Biochemist: What is the target, and where does the binder sit?

Structural biologist: It is a ChrR-like cupin domain-containing protein from Sphingomonadaceae, possibly just one domain of it. The site is a group of loops, faced by a 71-residue helical minibinder. None of these binders has been made or assayed, so every structure and outcome is a prediction.

Biochemist: We have these sequences.

Target: MMKELEKTLHVHSEEIPYIPAAPGMEIRILHARVKDDFYVTQLRAQPGCVSGLHKHPINKGTGGFTLRGAWGHDHQYLYRPGTYIFETPGVVHQFLNGPEETEVVFFGDLVAEFVDPETLQVIGVVDGPAVINRYLQYCEEKGVSARFLNDS

Starting binder: MISSPEDRGMQLKKHIARLKYYVKRKKDDKKAYELIGFVLDIMKKLGFTEEEVEEYAKEMLEAIEKAKKKR

Here is the predicted structure of the unmutated complex.
Amino acid sequence: MMKELEKTLHVHSEEIPYIPAAPGMEIRILHARVKDDFYVTQLRAQPGCVSGLHKHPINKGTGGFTLRGAWGHDHQYLYRPGTYIFETPGVVHQFLNGPEETEVVFFGDLVAEFVDPETLQVIGVVDGPAVINRYLQYCEEKGVSARFLNDS
Amino acid sequence: MISSPEDRGMQLKKHIARLKYYVKRKKDDKKAYELIGFVLDIMKKLGFTEEEVEEYAKEMLEAIEKAKKKR
Repeated sequence: MMKELEKTLHVHSEEIPYIPAAPGMEIRILHARVKDDFYVTQLRAQPGCVSGLHKHPINKGTGGFTLRGAWGHDHQYLYRPGTYIFETPGVVHQFLNGPEETEVVFFGDLVAEFVDPETLQVIGVVDGPAVINRYLQYCEEKGVSARFLNDS
Repeated sequence: MISSPEDRGMQLKKHIARLKYYVKRKKDDKKAYELIGFVLDIMKKLGFTEEEVEEYAKEMLEAIEKAKKKR
């Protein structure tokens, strides 16, 4: 008995609504593969906004690619369009946006550990499943379709 | 753009957390002062008034002084 053939999945990012993620930051999900702990999201950041102080766990991998604007870790906003970054595990840093609106694609496990600046104790964790659940909840509350690719 | 006083206050707290990290954990006061400079430059490029920039700078510098005393 022949196995049903799978096809290449696709979605246009502009069909997927942004939701609030933090002050000055919005996120949309392009693709979620929960079984593989792999996610693709887009972040839209207002000028000058900054994330909390955080790091990524040693056994995880998240990358990013700048679509427009410019941002950086630690104040330099060197990551202009076309810049690929890898969120080096264990490095304590924050997202800092420059003077323009910025959009970045992030992909991987998406695990971030927010830390106390004095002790480096982890005080909060955001991961792929949490992002998915928040996105789905927001879309339901607002009556909008969650249009991301979900092949979990 | 972040326009509400509450949202601006939350952004300042995030910058201060970074300053504390450099002063207390990294023992790199020079880097902390450099970070202040970059934040103020961004504010100027976003059109903040000189008075607003000075107030932000004052709060960030006070945070560094407080963190150094606890070290």

What does the first step, Q11F, do?

Structural biologist: The binder is predicted to bind more weakly. Gln11, in its first helix, hydrogen-bonds to the backbone of the target's Pro23 and Val50 and rests against Cys49. A phenyl ring cannot make those bonds, which may be the cost, though the variant has no reliable pose.

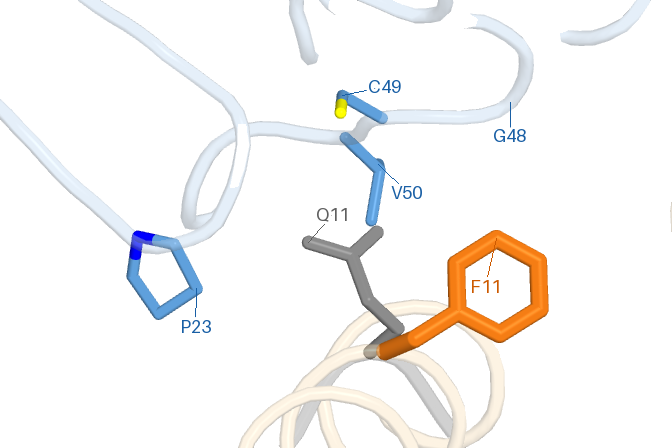
Q11F near the target's Pro23, Cys49 and Val50, with the old side chain gray, the new one orange and target residues blue. Here and below, any dashes link polar atoms that lie close in one sampled model; some don't hold up in repeat predictions, and the text doesn't count them.

Biochemist: What about H15W, a turn further along?

Structural biologist: Predicted affinity falls. His15 lies against the target's Val50, and the larger indole may not fit there, but the model cannot place this variant with confidence.

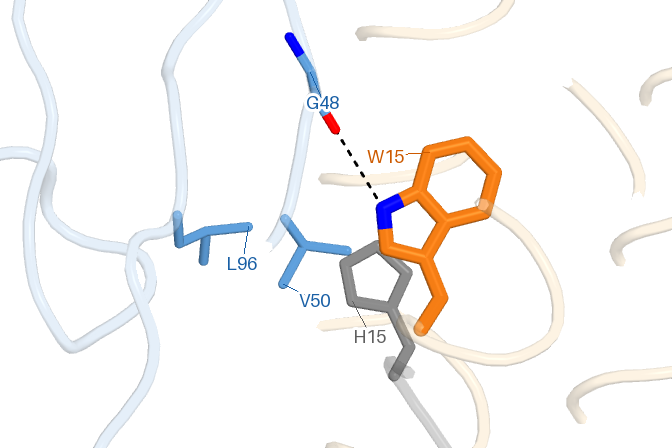
H15W beside the target's Gly48, Val50 and Leu96.

Biochemist: And K24D together with K45H?

Structural biologist: That design is less likely to bind, by the model, and its pose is uncertain. Lys24 forms a salt bridge with the target's Glu118, while Lys45, in the second helix, touches the target's Pro99. Aspartate could repel Glu118, but the two mutations' effects cannot be separated.

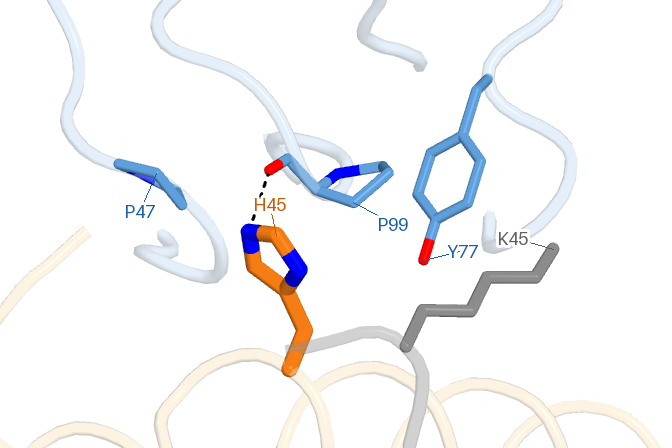
K45H with the target's Pro47, Tyr77 and Pro99.

Biochemist: How does Y21T fare?

Structural biologist: Predicted affinity falls sharply. The Tyr21 ring covers a hydrophobic patch made by the target's Leu53, Val92 and Leu120. Threonine is probably too short to span it, and no dependable pose emerges.

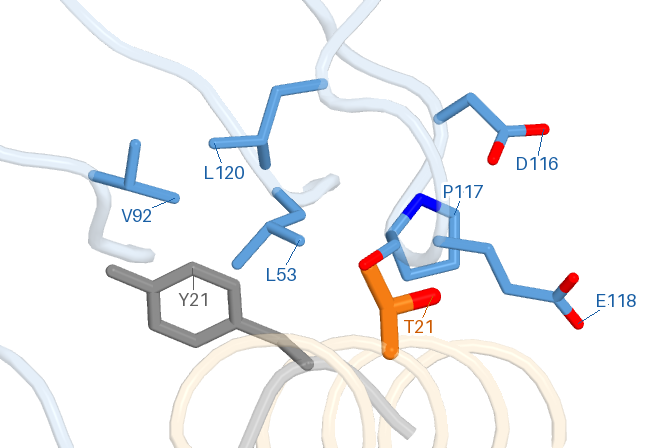
Y21T laid onto the earlier design's pose, near the target's Leu53, Val92 and Leu120.

Biochemist: Suppose we combine I2M and L46F.

Structural biologist: Weaker binding is predicted. Ile2, in the binder's opening loop, only grazes the target's Gln46, and Leu46, in the second helix, meets the target's Pro47. Phenylalanine might crowd that loop, but with paired mutations and no settled pose, that is a guess.

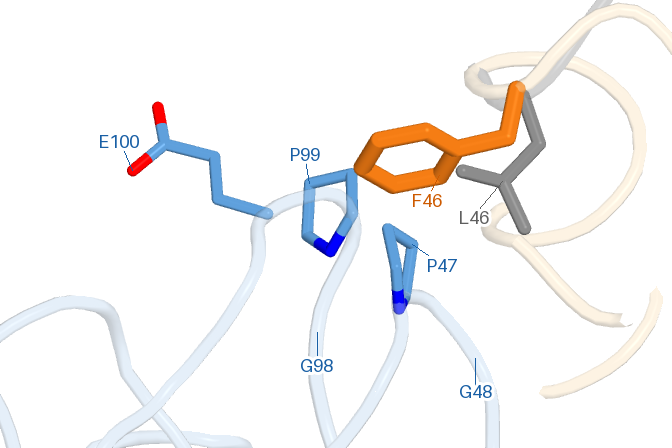
L46F laid onto the earlier design's pose, near the target's Pro47, Gly48 and Pro99.

Biochemist: What happens with S3Y?

Structural biologist: It is predicted to bind more tightly and becomes the running best. Ser3 has no lasting contact with the target. Tyr3 packs against the target's Gly24 and Cys49 and hydrogen-bonds to the backbone of Pro47 and Cys49. This new foothold apparently outweighs the loss of contact between the binder's Lys31 and the target's His75.

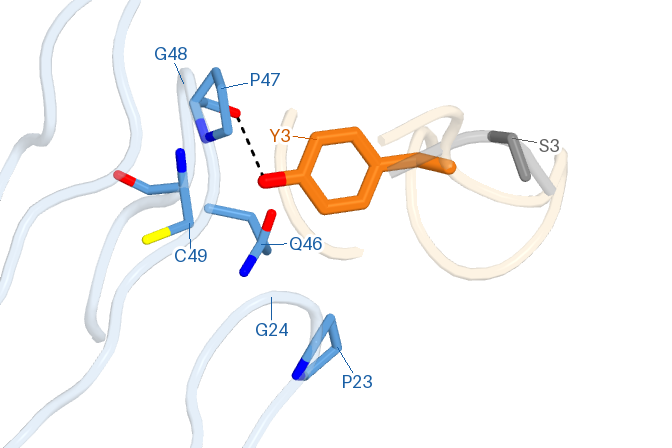
S3Y among the target's Gly24, Pro47 and Cys49.

Biochemist: On that design, what do M1L and K14S do?

Structural biologist: They make it much less likely to bind, by the model. Met1 touches the target's Gln46. Lys14, in the first helix, runs along the target's Val50, Ser51 and Gly52, with a backbone hydrogen bond to Gln94. Serine may cover too little of that stretch, but the pose is unreliable and M1L could contribute.

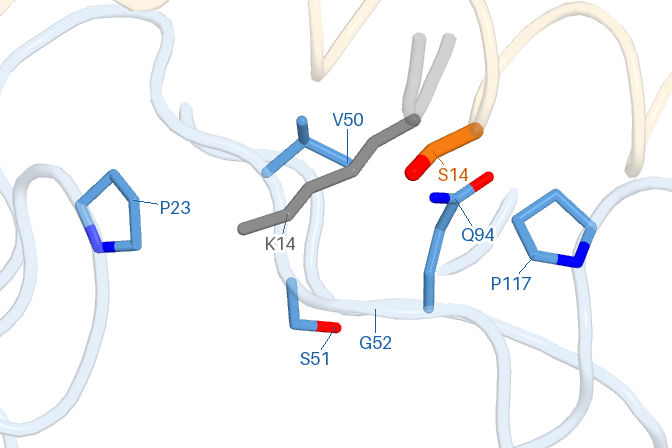
K14S facing the target's Val50, Ser51, Gly52 and Gln94.

Biochemist: And K14N by itself?

Structural biologist: Predicted affinity falls. Asn14 keeps the bond to the target's Gln94 and the packing on Val50 and Ser51, and adds a hydrogen bond to the Val50 backbone. It no longer reaches Gly52, which may matter more than the added bond.

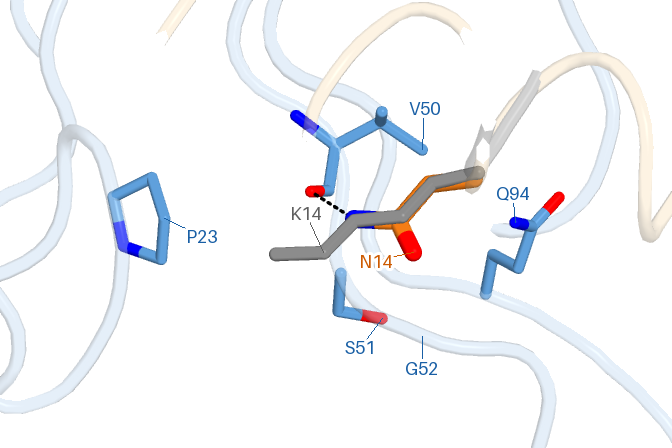
K14N alongside the target's Val50, Ser51, Gly52 and Gln94.

Biochemist: What comes of Y21A with I42M?

Structural biologist: The pair is predicted to bind far more weakly, with no trustworthy pose. Alanine removes the ring from the target's Leu53, Val92 and Leu120, while methionine replaces a second-helix residue touching the target's Tyr77. Given Y21T, I suspect the missing ring, although this step does not isolate it.

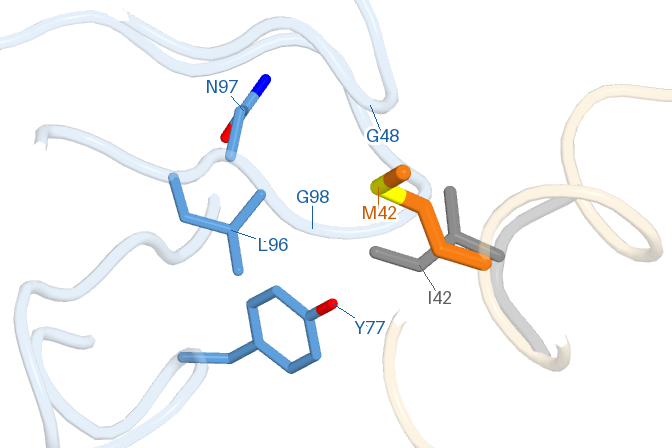
I42M laid onto the earlier design's pose, near the target's Tyr77, Leu96 and Gly98.

Biochemist: How about L46A?

Structural biologist: Predicted affinity rises, so Ala46 joins Tyr3 in the running best. Leucine touches the target's Pro47, whereas alanine touches both Pro47 and Pro99, suggesting that a small side chain lets the helix settle closer. The binder's Tyr3 gains packing and a hydrogen bond at the target's Gln46. Its Arg18 gains packing on the target's Asp74 but loses a bond to the His73 backbone.

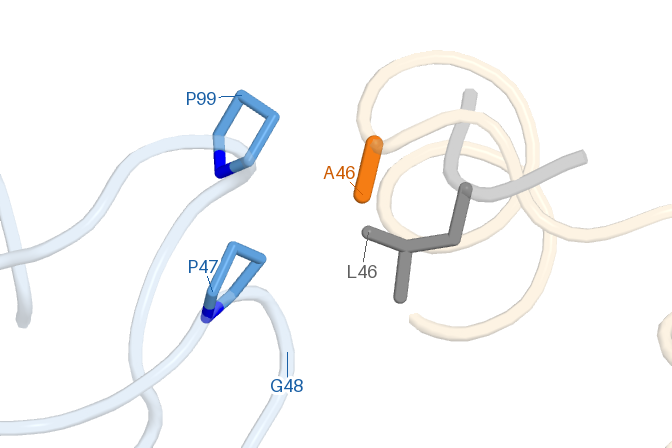
L46A by the target's Pro47, Gly48 and Pro99.

Biochemist: What is the effect of K24Q?

Structural biologist: The design is much less likely to bind, by the model. Gln24 still lies against the target's Glu118, but a neutral amide cannot form lysine's salt bridge. The charge appears to be what counts.

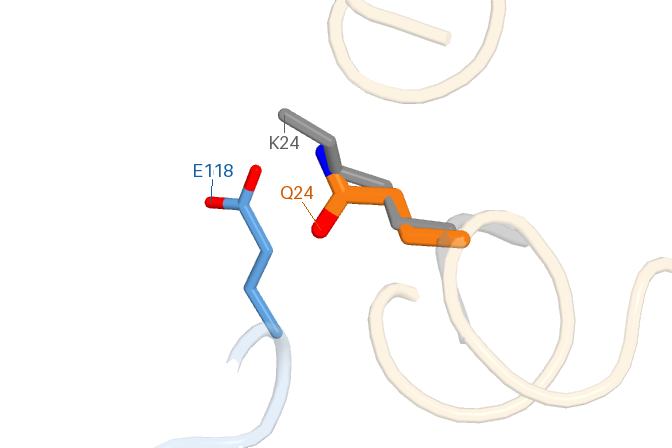
K24Q opposite the target's Glu118.

Biochemist: What does K14N do now that Ala46 is present?

Structural biologist: Here it is predicted to bind more tightly, and it enters the running best. Asn14 again adds the hydrogen bond to the target's Val50 backbone, but now keeps all of lysine's contacts, including Gly52. The binder's Arg18 does lose its packing on the target's Asp74. Only L46A separates the two backgrounds, so it may seat the binder in a way that suits the shorter side chain.

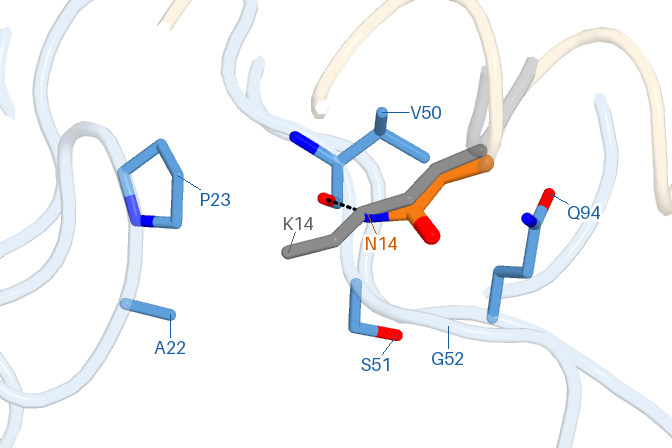
K14N with the target's Val50, Ser51, Gly52 and Gln94.

Biochemist: And R18L?

Structural biologist: Predicted affinity falls steeply. Arg18, midway along the first helix, forms a salt bridge with the target's Asp74, hydrogen-bonds to the Val92 backbone and packs against Leu53 and Gln94. Leu18 keeps only Gln94, and the binder's Asn14 loses the target's Gly52 and Gln94. New salt bridges, from the binder's Lys20 and Lys31 to the target's Glu118 and Asp74 respectively, do not seem to compensate.

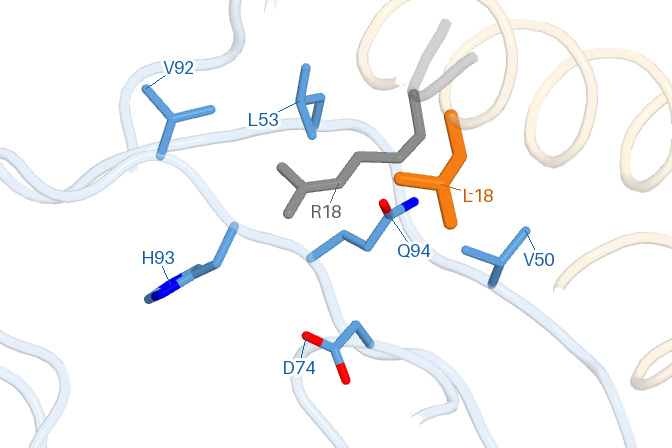
R18L near the target's Leu53, Asp74, Val92 and Gln94.

Biochemist: What if R18L comes with K24H?

Structural biologist: The prediction is weaker binding than the running best. Leu18 again touches only the target's Gln94, Asn14 suffers the same losses, and His24 contacts the target's Glu118 without a salt bridge. The contacts do not explain why the drop is smaller than with R18L alone.

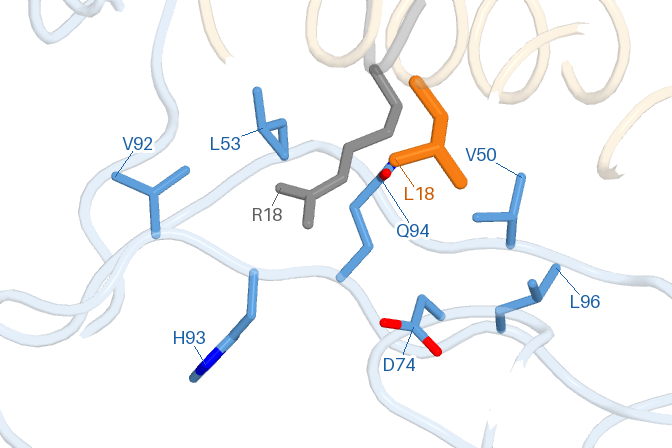
R18L, in the variant carrying K24H, near the target's Leu53, Asp74 and Gln94.

Biochemist: Where does Q11E leave us?

Structural biologist: With a design predicted to bind far more weakly. Glu11 still touches the target's Pro23, but loses Cys49, Val50 and both hydrogen bonds to the backbone. Glutamate has glutamine's shape without its donor group, so it probably sits poorly against backbone carbonyls. The binder's Tyr3 also loses several contacts.

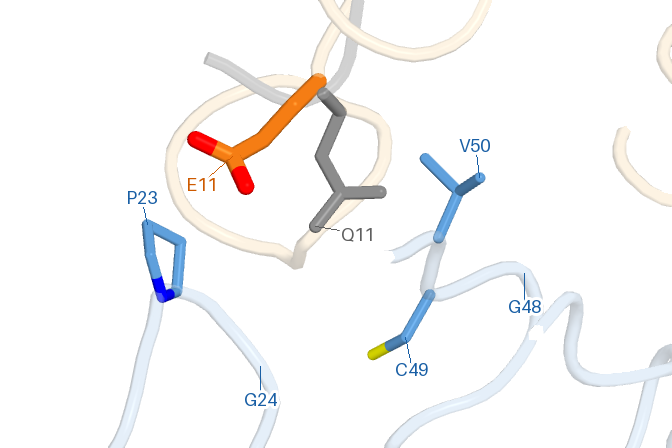
Q11E beside the target's Pro23, Cys49 and Val50.

Biochemist: And D7E paired with R18L?

Structural biologist: This design is more likely to bind, by the model, and both mutations are kept. Glu7, early in the first helix, touches the target's Pro23 as aspartate does. Leu18 gives up arginine's polar bonds, but this time packs on the target's Leu53 as well as Gln94. The binder's Tyr22 now hydrogen-bonds to the target's Asp74, perhaps standing in for arginine, while the second helix loses its contacts with the target's His75 and trades one with Tyr77. Comparison with R18L alone shows that D7E makes the difference, though its own contact does not reveal how, and it is never tried with Arg18.

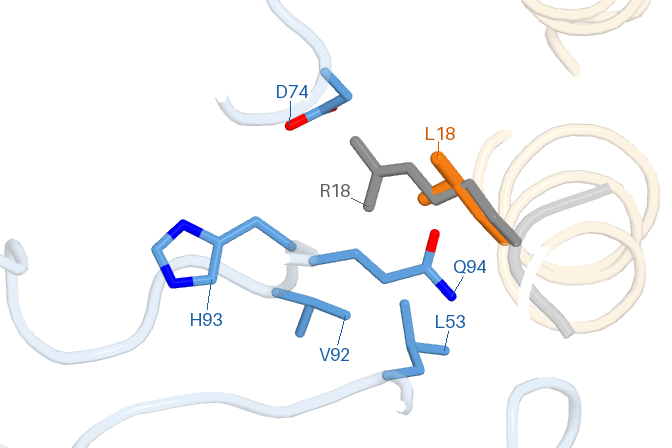
R18L, in the variant carrying D7E, near the target's Leu53, Asp74 and Gln94.

Biochemist: Which design is best overall?

Structural biologist: That one, with S3Y, D7E, K14N, R18L and L46A. Its predicted affinity is far above the starting design's, and its interface is modelled with confidence.

Final binder: MIYSPEERGMQLKNHIALLKYYVKRKKDDKKAYELIGFVLDIMKKAGFTEEEVEEYAKEMLEAIEKAKKKR

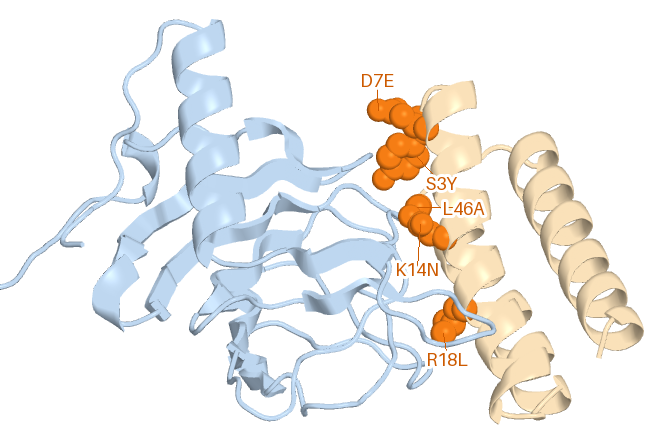
The final complex, with the target pale blue, the binder pale orange and side chains that differ from the start as orange spheres.

Biochemist: So what does this target want from a binder?

Structural biologist: The predictions favor a large ring at binder position 21 over the target's Leu53, Val92 and Leu120, and a positive charge at 24 facing Glu118. Along the target's Pro47 to Gly52 loop, they favor tyrosine at binder position 3, glutamine at 11 and histidine at 15, although Gln11 only packs on Val50 in the final pose. A small residue at binder position 46 suits the target's Pro47 and Pro99.

Other preferences depend on context. Asn14 is favored only once Ala46 is present, and Leu18 only alongside Glu7, with Tyr22 tending the target's Asp74. The predictions argue against shrinking position 21, removing the charge at 24, placing tryptophan at 15, or putting phenylalanine or glutamate at 11.